# An antibody Fv against an archaeal cupin

The surface that this antibody covers on its target, a cupin from Archaea, consists of β-strands and their neighbouring loops. Aromatic side chains and valines lie among acidic and basic groups, so the site offers both nonpolar surface and partners for salt bridges.

Target sequence: MEGLEVIEVKAKRRWEVVFRDGDCWQLGIYVPENESIDDIKVLERHDCPEMFYLIKGRVVLVLSSGDGLEEVEMREGRIYIVDCWHNAYRPGGSPGIALVVERPSVKTEYRPLSEFKR

Starting antibody: VH: EVQLVQSGAEVKKPGASVKVSCKASGYDISQHITHWVRQAPGQGLEWIGGIFLIAGETKYRQKFQGRVTMTADTSTSTVYMELSSLRSEDTAVYYCARNNGVSASKRGPNAFDVWGQGTLVTVSS VL: DVQVTQSPSSLSASVGDRVTITCRSSQSDEEGNSFEKLSWYLHKPGKAPQLLIYEALLRFSGVPDRFSGSGSGTDFTLTISSLQPEDFATYYCMQSGEDPATFGQGTKVEIK

Folding the sequences together gives this model.
């Protein structure tokens, strides 16, 4: 249909961009590789906010405003707008798939997770 | 200005090792994956591996596993690749390259945006 | 390992010609490197490779408008709309959607 694009969520990779509107915004399908907070080596921060929405299973967001860590298990039907240090994991390797909306070109900074535990 | 400057050409005998350096300027080497790519005479480009310092991670193509070691010195902003048990087929130009994004991150392009000038390693008896 | 195959392996062209190079990934359409993990490079003898296109479609900063990328899934194309003297080189695609990153075998663009 003209003006309609339908995209099947396959979740075959840890990260896949499934749609992009030029330089404006893009949709990604995200399956975290980390299976616990112990697997997380870094947090990342972008120069703009991004949206996470749980499609299926379990995903835990690991967040920091710069001081301390917070783990937020995502719930279906909730939109998470993230504009802080973050990463994610799938508890115990359980299935977990999130939709991400973001700008296609973002600047990213990384810091060791240990810097946020102090 | 972002730059990668590599060490000079090397001539080695089979069985020896070589350590190629890649000095970065204009950016923080811990924030990017540094990759190594080679091109043997008359051949295409071949990825060897990469190092992501801030995460403490290295990945090597299986073909090189056990023969390659990638390290870095942040105080000198230098990444190293050491290849051991050299054979004649290891004769190639070796490049370091910076990742524009991080493969461990869910975001960013995974392309090699800045390259060193290349280091010719010749393995001959 | 995901294999990428370029076509053609070489071509002869004149200044001003439109040149098209294709890159095909061995992964199925549903697991292809759509958008995010396919890049194109220009390589001249004695020089470092140069990034032209990343995420299949995006022109890298400073790359002339005559270079464009297209495609999705397993089939990708680099197009040079009007070949210039400085464009005679070998071109590579690279997939980085699956470890290890792999390059196509290269396409040598020569003066006719």
């Amino acid at each position: 249909m003209e003006g309609l694009e339908v995209i099947e969520v396959k979740a075959k990779r840890r990260w896949e961009v499934v749609f992009r509107d030029g330089d404006c915004w893009q949709l990604g399908i995200y399956v975290p590789e980390n299976e616990s907070i112990d697997d997380i080596k870094v947090l990342e921060r972008h120069d703009c906010p991004e949206m996470f929405y749980l499609i299926k299973g379990r995903v835990v967001l690991v967040l920091s405003s710069g001081d301390g860590l917070e783990e937020v298990e995502m719930r279906e039907g909730r939109i998470y707008i993230v504009d802080c240090w973050h990463n994610a994991y799938r508890p115990g390797g359980s299935p977990g798939i999130a939709l991400v909306v973001e700008r296609p070109s973002v600047k990213t900074e990384y810091r060791p997770l240990s810097e946020f535990k102090r | 200005e972002v730059q990668l400057v590599q060490s000079g050409a090397e001539v080695k005998k089979p069985g020896a090792s070589v350590k190629v350096s890649c000095k970065a300027s204009g950016y923080d080497i811990s924030q990017h994956i540094t990759h190594w790519v080679r091109q043997a005479p008359g051949q295409g480009l071949e990825w060897i591996g990469g190092i992501f310092l801030i995460a403490g991670e290295t990945k090597y193509r299986q073909k090189f596993q056990g023969r390659v070691t990638m390290t870095a010195d942040t105080s000198t902003s230098t990444v190293y690749m050491e290849l051991s048990s050299l054979r004649s087929e290891d004769t190639a130009v070796y490049y370091c390259a910076r990742n524009n994004g991080v493969s461990a991150s869910k975001r960013g392009p995974n392309a090699f945006d800045v390259w060193g000038q290349g280091t010719l390693v010749t393995v001959s008896s | 390992d995901v294999q990428v195959t370029q076509s053609p392996s070489s071509l002869s062209a004149s200044v001003g010609d439109r040149v098209t190079i294709t890159c095909r990934s061995s992964q199925s359409d549903e697991e292809g490197n759509s958008f995010e993990k396919l890049s194109w490079y220009l390589h001249k003898p004695g020089k470092a490779p140069q990034l032209l296109i990343y995420e299949a479609l995006l022109r890298f900063s400073g790359v002339p408008d005559r270079f464009s990328g297209s495609g999705s899934g397993t089939d990708f194309t680099l197009t040079i709309s009007s070949l210039q003297p400085e464009d005679f080189a070998t071109y590579y695609c690279m997939q980085s959607g699956e470890d290890p990153a792999t390059f196509g075998q290269g396409t040598k663009v020569e003066i006719k």

All structures and binding outcomes described here come from computation, not measurement. Antibody residues are marked HC for the heavy chain or LC for the light chain, and numbering runs sequentially along each chain shown. Each round modifies the parent sequence, meaning the best design up to that point.

## The light-chain rim and the heavy-chain CDR3 tip

Round 1 makes the swap LC Glu30→Asp in CDR1, where the glutamate only grazes target Lys12 and Glu16. Predicted binding is essentially unchanged. The shorter aspartate still brushes Lys12, and LC Glu36 gains a hydrogen bond to target Trp15. Shortening such a peripheral acid probably disturbs little.

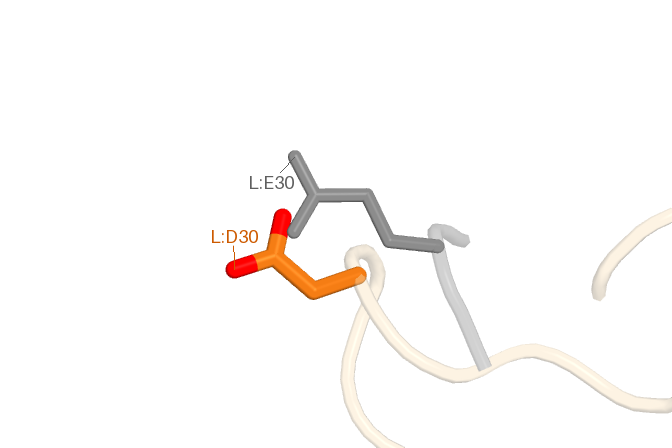
LC Glu30→Asp is shown with the old side chain in gray overlaid on the new pose in orange, and no target residue, otherwise blue, is near enough to draw. Each close-up shows one of several predicted models, with close polar atoms joined by dashes; the text goes by what most predictions agree on, which may be fewer bonds.

Round 2 tries HC Lys106→Leu in CDR3. The lysine lies against target Trp15 and Tyr30 and forms a salt bridge with Glu50. The variant comes out level in the prediction. Leucine makes only faint contact with target Arg14 and Glu44, and the contacts do not explain why losing the lysine costs so little.

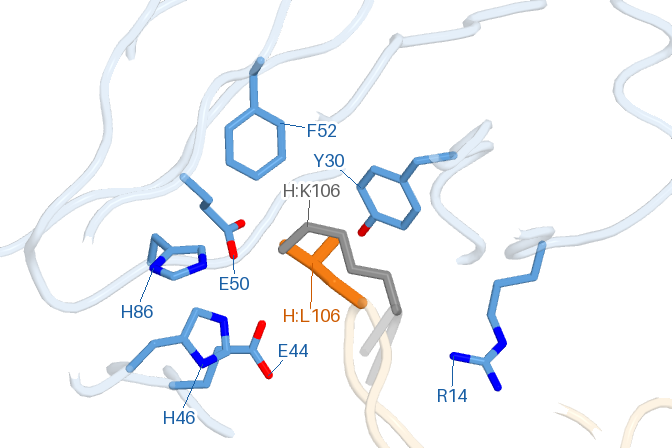
HC Lys106→Leu is shown among target residues including Arg14, Tyr30, Glu44 and Glu50.

In round 3, HC Arg107→Leu replaces the salt-bridge partner of target Glu102. Predicted affinity holds steady. Leucine rests against target Trp15 and hydrogen-bonds to it through the backbone, while LC Glu36 also gains a hydrogen bond to that tryptophan. These contacts may offset the lost charge pair.

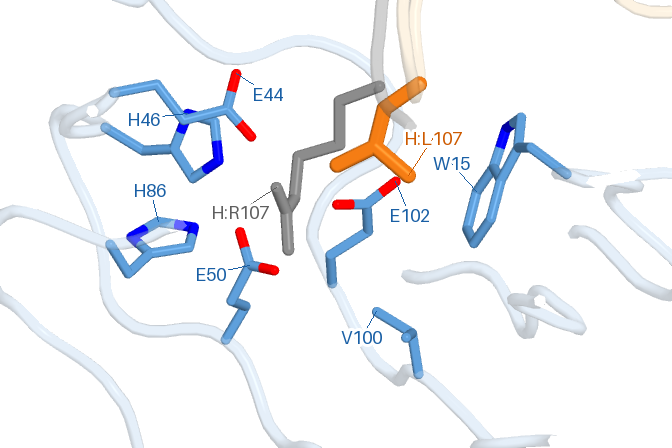
HC Arg107→Leu appears with nearby target residues including Trp15, Val100 and Glu102.

Round 4, still working from the starting design, makes LC Leu58→Arg in CDR2. The leucine sits just within reach of target Arg20 and Asp23. Predicted binding is improved, and the swap enters the parent sequence. Arginine forms a salt bridge with Asp23 and a hydrogen bond to target Ser105. A long, charged hydrogen-bond donor seems to suit this polar edge well enough to outweigh the nearby positive charge of Arg20.

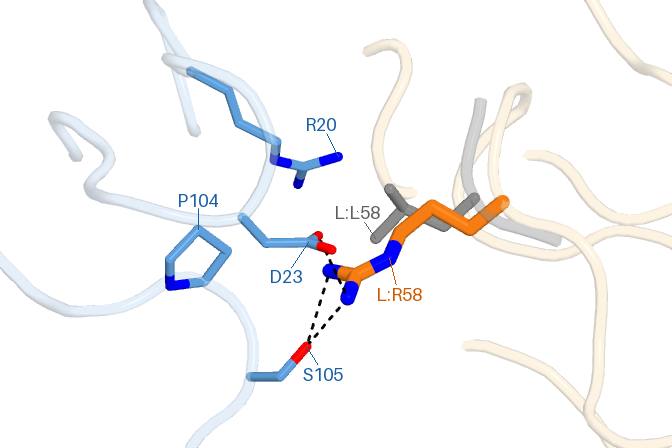
LC Leu58→Arg is shown with target Arg20, Asp23, Pro104 and Ser105.

Round 5 tests HC Ser105→Asn, at a serine that hydrogen-bonds to target Glu44. There is no appreciable change in predicted binding. Asparagine loses that bond and only skims target Glu44 and Tyr110, which suggests that the serine's bond contributes little overall.

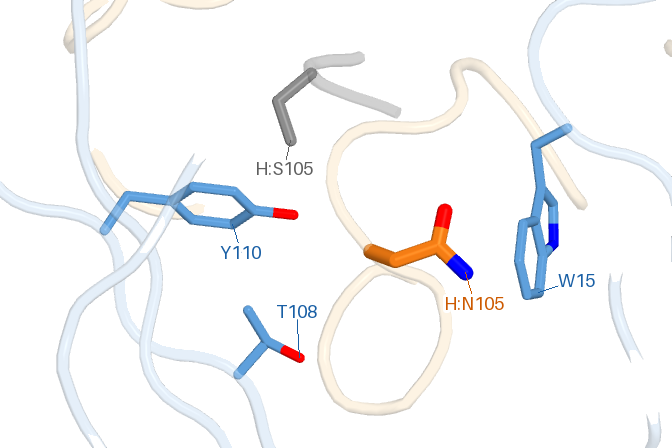
HC Ser105→Asn is shown near target Trp15, Thr108 and Tyr110, with the old binder overlaid on the new pose.

## The CDR1 loops and light-chain CDR3

Round 6 introduces LC Phe35→Trp where, in the parent sequence, the phenyl ring leans on target Arg20. The design comes out neither ahead nor behind in the prediction. The larger indole covers target Val17 as well as Arg20, but the extra coverage apparently adds little.

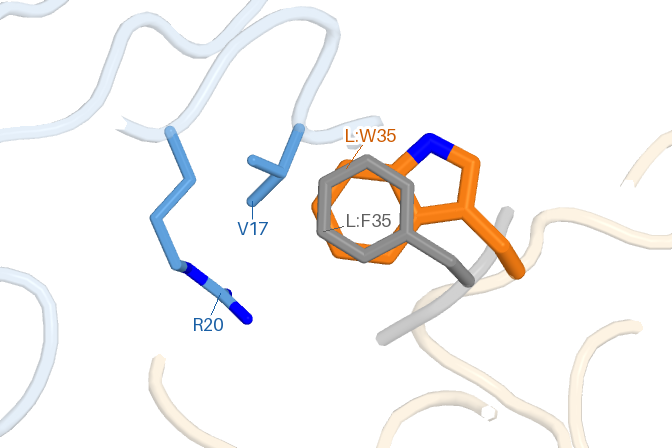
LC Phe35→Trp is shown beside target Val17 and Arg20.

Round 7 makes LC Glu36→Gln, neutralizing a residue that hydrogen-bonds to target Trp15 and lies against Val17. Predicted affinity stays about the same. Glutamine has no lasting contact with the target. Elsewhere, HC Gln31 meets target Glu109 and LC Glu31 pairs with target Lys12, which may compensate.

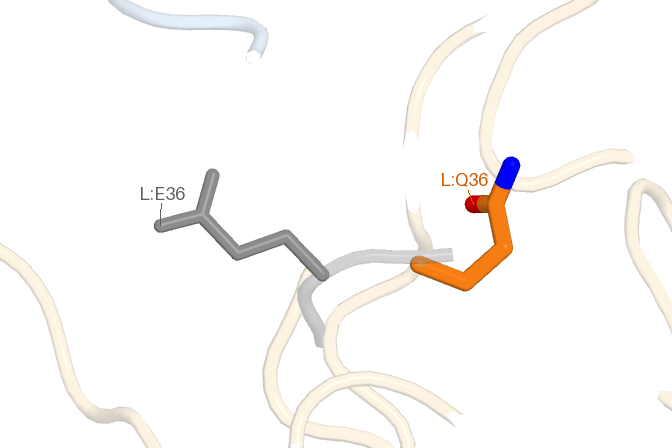
LC Glu36→Gln is shown with the old binder overlaid on the new pose and no target residue close enough to draw.

Round 8 combines HC Gln31→Val with LC Glu98→Gln. In the parent sequence, HC Gln31 rests on target Tyr110 and hydrogen-bonds to its backbone, while LC Glu98 lies along target Arg13 in a salt bridge. Predicted binding is greatly reduced. The variant cannot be placed reliably on the target, so its contacts are unknown. Valine has no side-chain hydrogen-bonding group and glutamine has no charge, so separate anchors may have weakened together, but neither swap can be blamed alone.

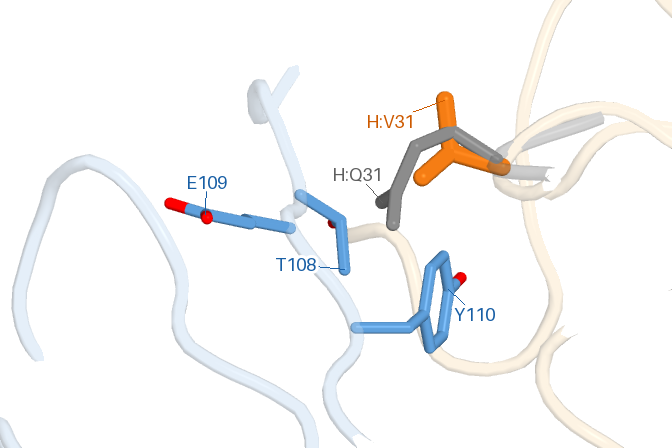
HC Gln31→Val is shown near target Thr108, Glu109 and Tyr110, with the variant overlaid on the earlier design's pose.

In round 9, LC Glu36→Tyr puts an aromatic ring in place of the glutamate that contacts target Trp15 and Val17. Predicted binding is effectively unchanged. Tyrosine gives up those contacts and merely brushes target Arg13. Taken with the glutamine variant, this suggests that the position bears little load.

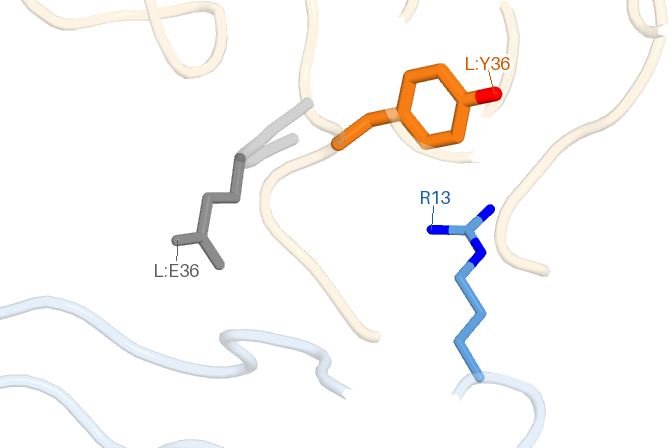
LC Glu36→Tyr appears near target Arg13, with the old binder overlaid on the new pose.

## Heavy-chain CDR2 and CDR3 across the strands

Round 10 tries HC Arg107→Thr. In the parent sequence, the arginine lies against target Trp15 and pairs with Glu102. The prediction puts the variant about level. Threonine keeps the tryptophan contact without the salt bridge, and HC Gln31 gains contact with target Glu109. As with leucine, touching Trp15 may be enough in this setting.

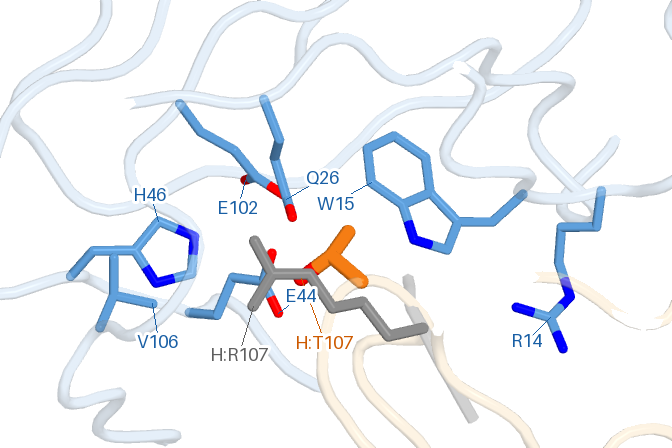
HC Arg107→Thr is shown among target residues including Arg14, Trp15 and Glu102.

Round 11 makes HC Ala55→Asp in CDR2, where alanine lightly contacts target Lys41 and Val42. Predicted affinity decreases. Aspartate settles against Lys41 without forming a salt bridge. HC Gln31 gains contact with target Glu109, but HC Ser105 loses its hydrogen bond to target Glu44, and HC Lys106 loses a salt bridge to target Glu102. An unpaired carboxylate near a valine may be costly to desolvate and may shift the heavy chain.

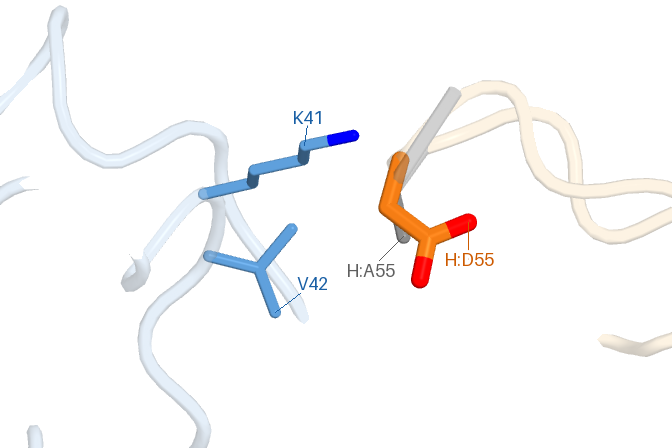
HC Ala55→Asp is shown beside target Lys41 and Val42.

Round 12 introduces HC Arg107→Tyr, again replacing the arginine that engages target Trp15 and Glu102. Predicted binding remains much the same. The ring contacts both residues, and the tyrosine hydrogen-bonds to Glu102, plausibly standing in for the salt bridge. LC Glu31 also gains a charge pair with target Lys12.

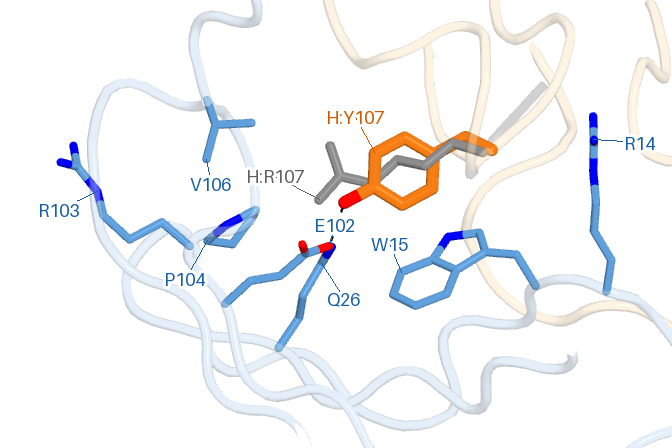
HC Arg107→Tyr appears with target residues including Trp15, Glu102, Arg103 and Pro104.

Round 13 pairs HC Ser105→Ile with LC Gly97→Asp. The serine hydrogen-bonds to target Glu44, and the glycine scarcely reaches target Arg13. The pair comes out ahead in the prediction, and both swaps join LC Arg58 in the parent sequence.

Isoleucine fits against target Val42 and Tyr110, while aspartate forms a salt bridge with Arg13. The rest of heavy-chain CDR3 also engages more closely: HC Ser103 takes over the bond to target Glu44, HC Lys106 reaches target Phe52, and HC Arg107 hydrogen-bonds to the backbone of target Arg103. Covering nonpolar surface and matching a positive charge could each help, but their shares cannot be separated.

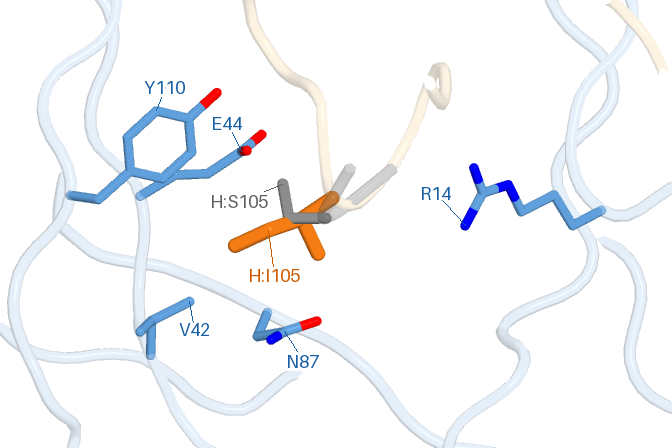
HC Ser105→Ile is shown with target Arg14, Val42, Glu44, Asn87 and Tyr110.

Round 14 tests HC Val102→Thr, at a valine in glancing contact with target Val106, Thr108 and Tyr110. Predicted affinity increases, and the threonine is carried forward. It touches the same residues just as lightly, while LC Glu31 loses a backbone hydrogen bond to target Lys12. The contacts do not explain the gain, although a hydroxyl may suit a loosely buried site better than a methyl group.

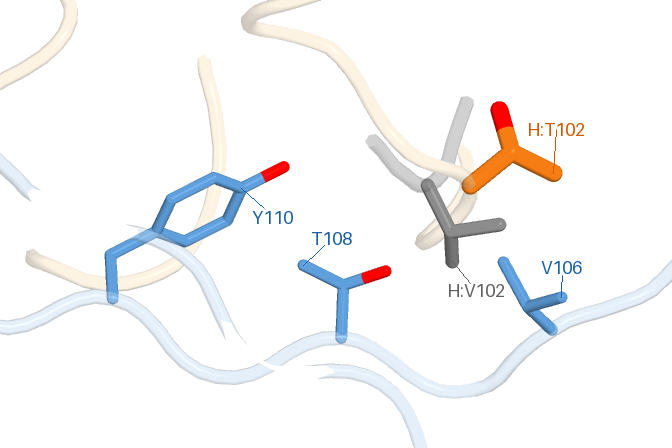
HC Val102→Thr is shown near target Val106, Thr108 and Tyr110.

## The charged residues of both CDR3 loops

Round 15 makes LC Glu98→Asn, replacing a glutamate that lies along target Arg13 and pairs with its charge. Predicted binding is about unchanged. Asparagine hydrogen-bonds to target Arg14 instead, while HC Ala55 loses contact with target Val42 and HC Lys106 with target Phe52. The neighbouring LC Asp97 may make this charge dispensable. That hints at HC Gln31 as the larger loss in round 8, but both the replacement and the parent sequence differ.

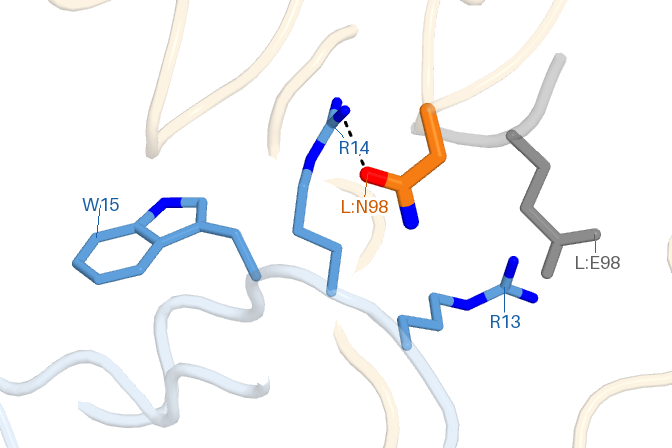
LC Glu98→Asn appears with target Arg13, Arg14 and Trp15.

In round 16 the swap is HC Lys106→Tyr. The lysine now lies among target Trp15, Tyr30, Phe52 and Val100 and forms salt bridges with Glu50 and Glu102. The variant comes out behind in the prediction. Tyrosine retains only Tyr30 from that set and adds a backbone hydrogen bond to target Arg14. HC Ser103 and HC Ala55 lose their holds on target Glu44 and Val42, although HC Gln31 gains contact with target Glu109 and HC Lys59 no longer sits near the like charge of Arg14.

Lysine's slender stem and charged tip seem to match a pocket that is both nonpolar and acidic. Since leucine is tolerated in round 2, the penalty may reflect tyrosine's bulk or the more closely engaged loop as much as the lost charge.

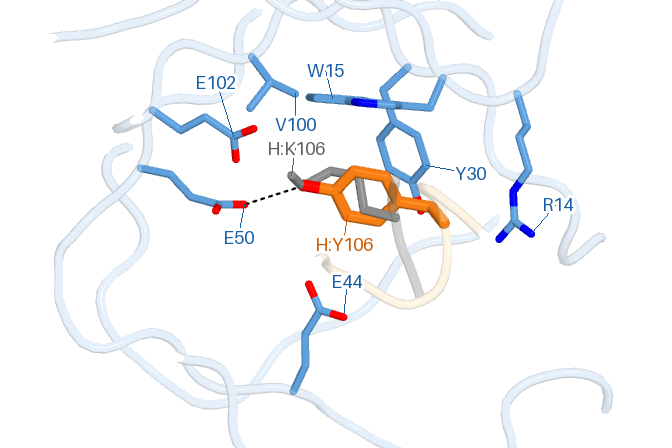
HC Lys106→Tyr is shown among target residues including Trp15, Tyr30, Glu50 and Glu102.

Round 17 tries HC Arg107→Ile. Besides contacting target Trp15 and pairing with Glu102, the arginine now hydrogen-bonds to the backbone of target Arg103 and Pro104. Predicted binding is reduced. Isoleucine only grazes target Arg14 and Trp15. HC Ile105 gains a backbone hydrogen bond to target Glu44, but HC Ala55 and HC Lys106 lose contact with target Val42 and Phe52, respectively, and LC Glu30 approaches the like charge of target Glu16. Leucine, threonine and tyrosine are tolerated in earlier parent sequences, so arginine may matter more once it holds the backbone, or isoleucine may simply fit Trp15 less well.

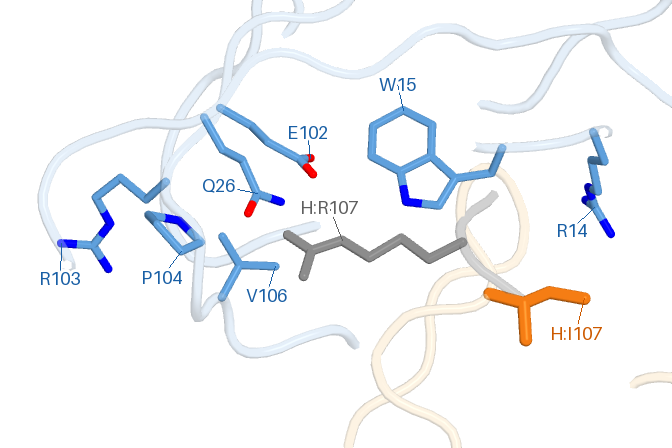
HC Arg107→Ile is shown with target residues including Trp15, Glu102, Arg103 and Pro104.

## The interface as a whole

The best design is the one from round 14, carrying HC Val102→Thr, HC Ser105→Ile, LC Leu58→Arg and LC Gly97→Asp. It comes out far ahead of the starting antibody in the prediction, with moderate confidence in its modelled interface.

Final antibody: VH: EVQLVQSGAEVKKPGASVKVSCKASGYDISQHITHWVRQAPGQGLEWIGGIFLIAGETKYRQKFQGRVTMTADTSTSTVYMELSSLRSEDTAVYYCARNNGTSAIKRGPNAFDVWGQGTLVTVSS VL: DVQVTQSPSSLSASVGDRVTITCRSSQSDEEGNSFEKLSWYLHKPGKAPQLLIYEALRRFSGVPDRFSGSGSGTDFTLTISSLQPEDFATYYCMQSDEDPATFGQGTKVEIK

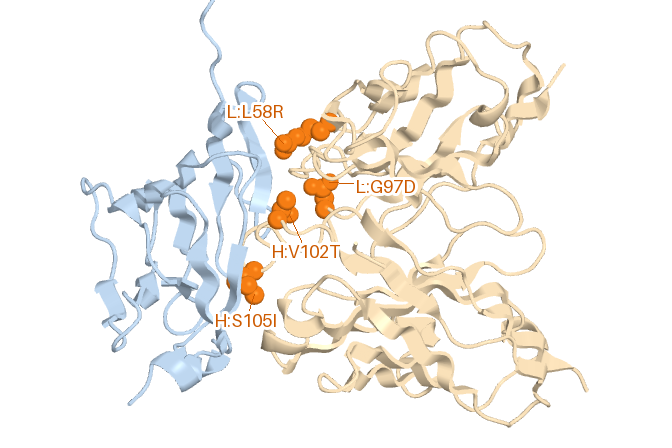
The whole final complex is shown with the target in pale blue, the binder in pale orange and the side chains that differ from the start as orange spheres.

The predictions favor a heavy-chain CDR3 with long, positive side chains at its tip: HC Lys106 in the aromatic pocket by target Glu50 and Glu102, and HC Arg107 between target Trp15, Glu102 and the adjoining backbone. Around target Val42 and Tyr110, they favor nonpolar cover from HC Phe52, Ile54, Ala55 and Ile105, with HC Gln31 bonding to the target backbone and the small, polar HC Thr102 nearby. On the light chain they favor complementary charges, with LC Arg58 facing target Asp23 and an acid facing target Arg13. HC Ile105 and LC Asp97 are supported only as a pair, and HC Phe52 and Ile54 only by their modelled contacts.

The swaps tried at LC positions 30, 35 and 36 make little difference to predicted binding. The predictions argue against aspartate at HC 55, against tyrosine at HC 106 or isoleucine at HC 107 once that loop is closely engaged, and most strongly against combining HC Gln31→Val with LC Glu98→Gln.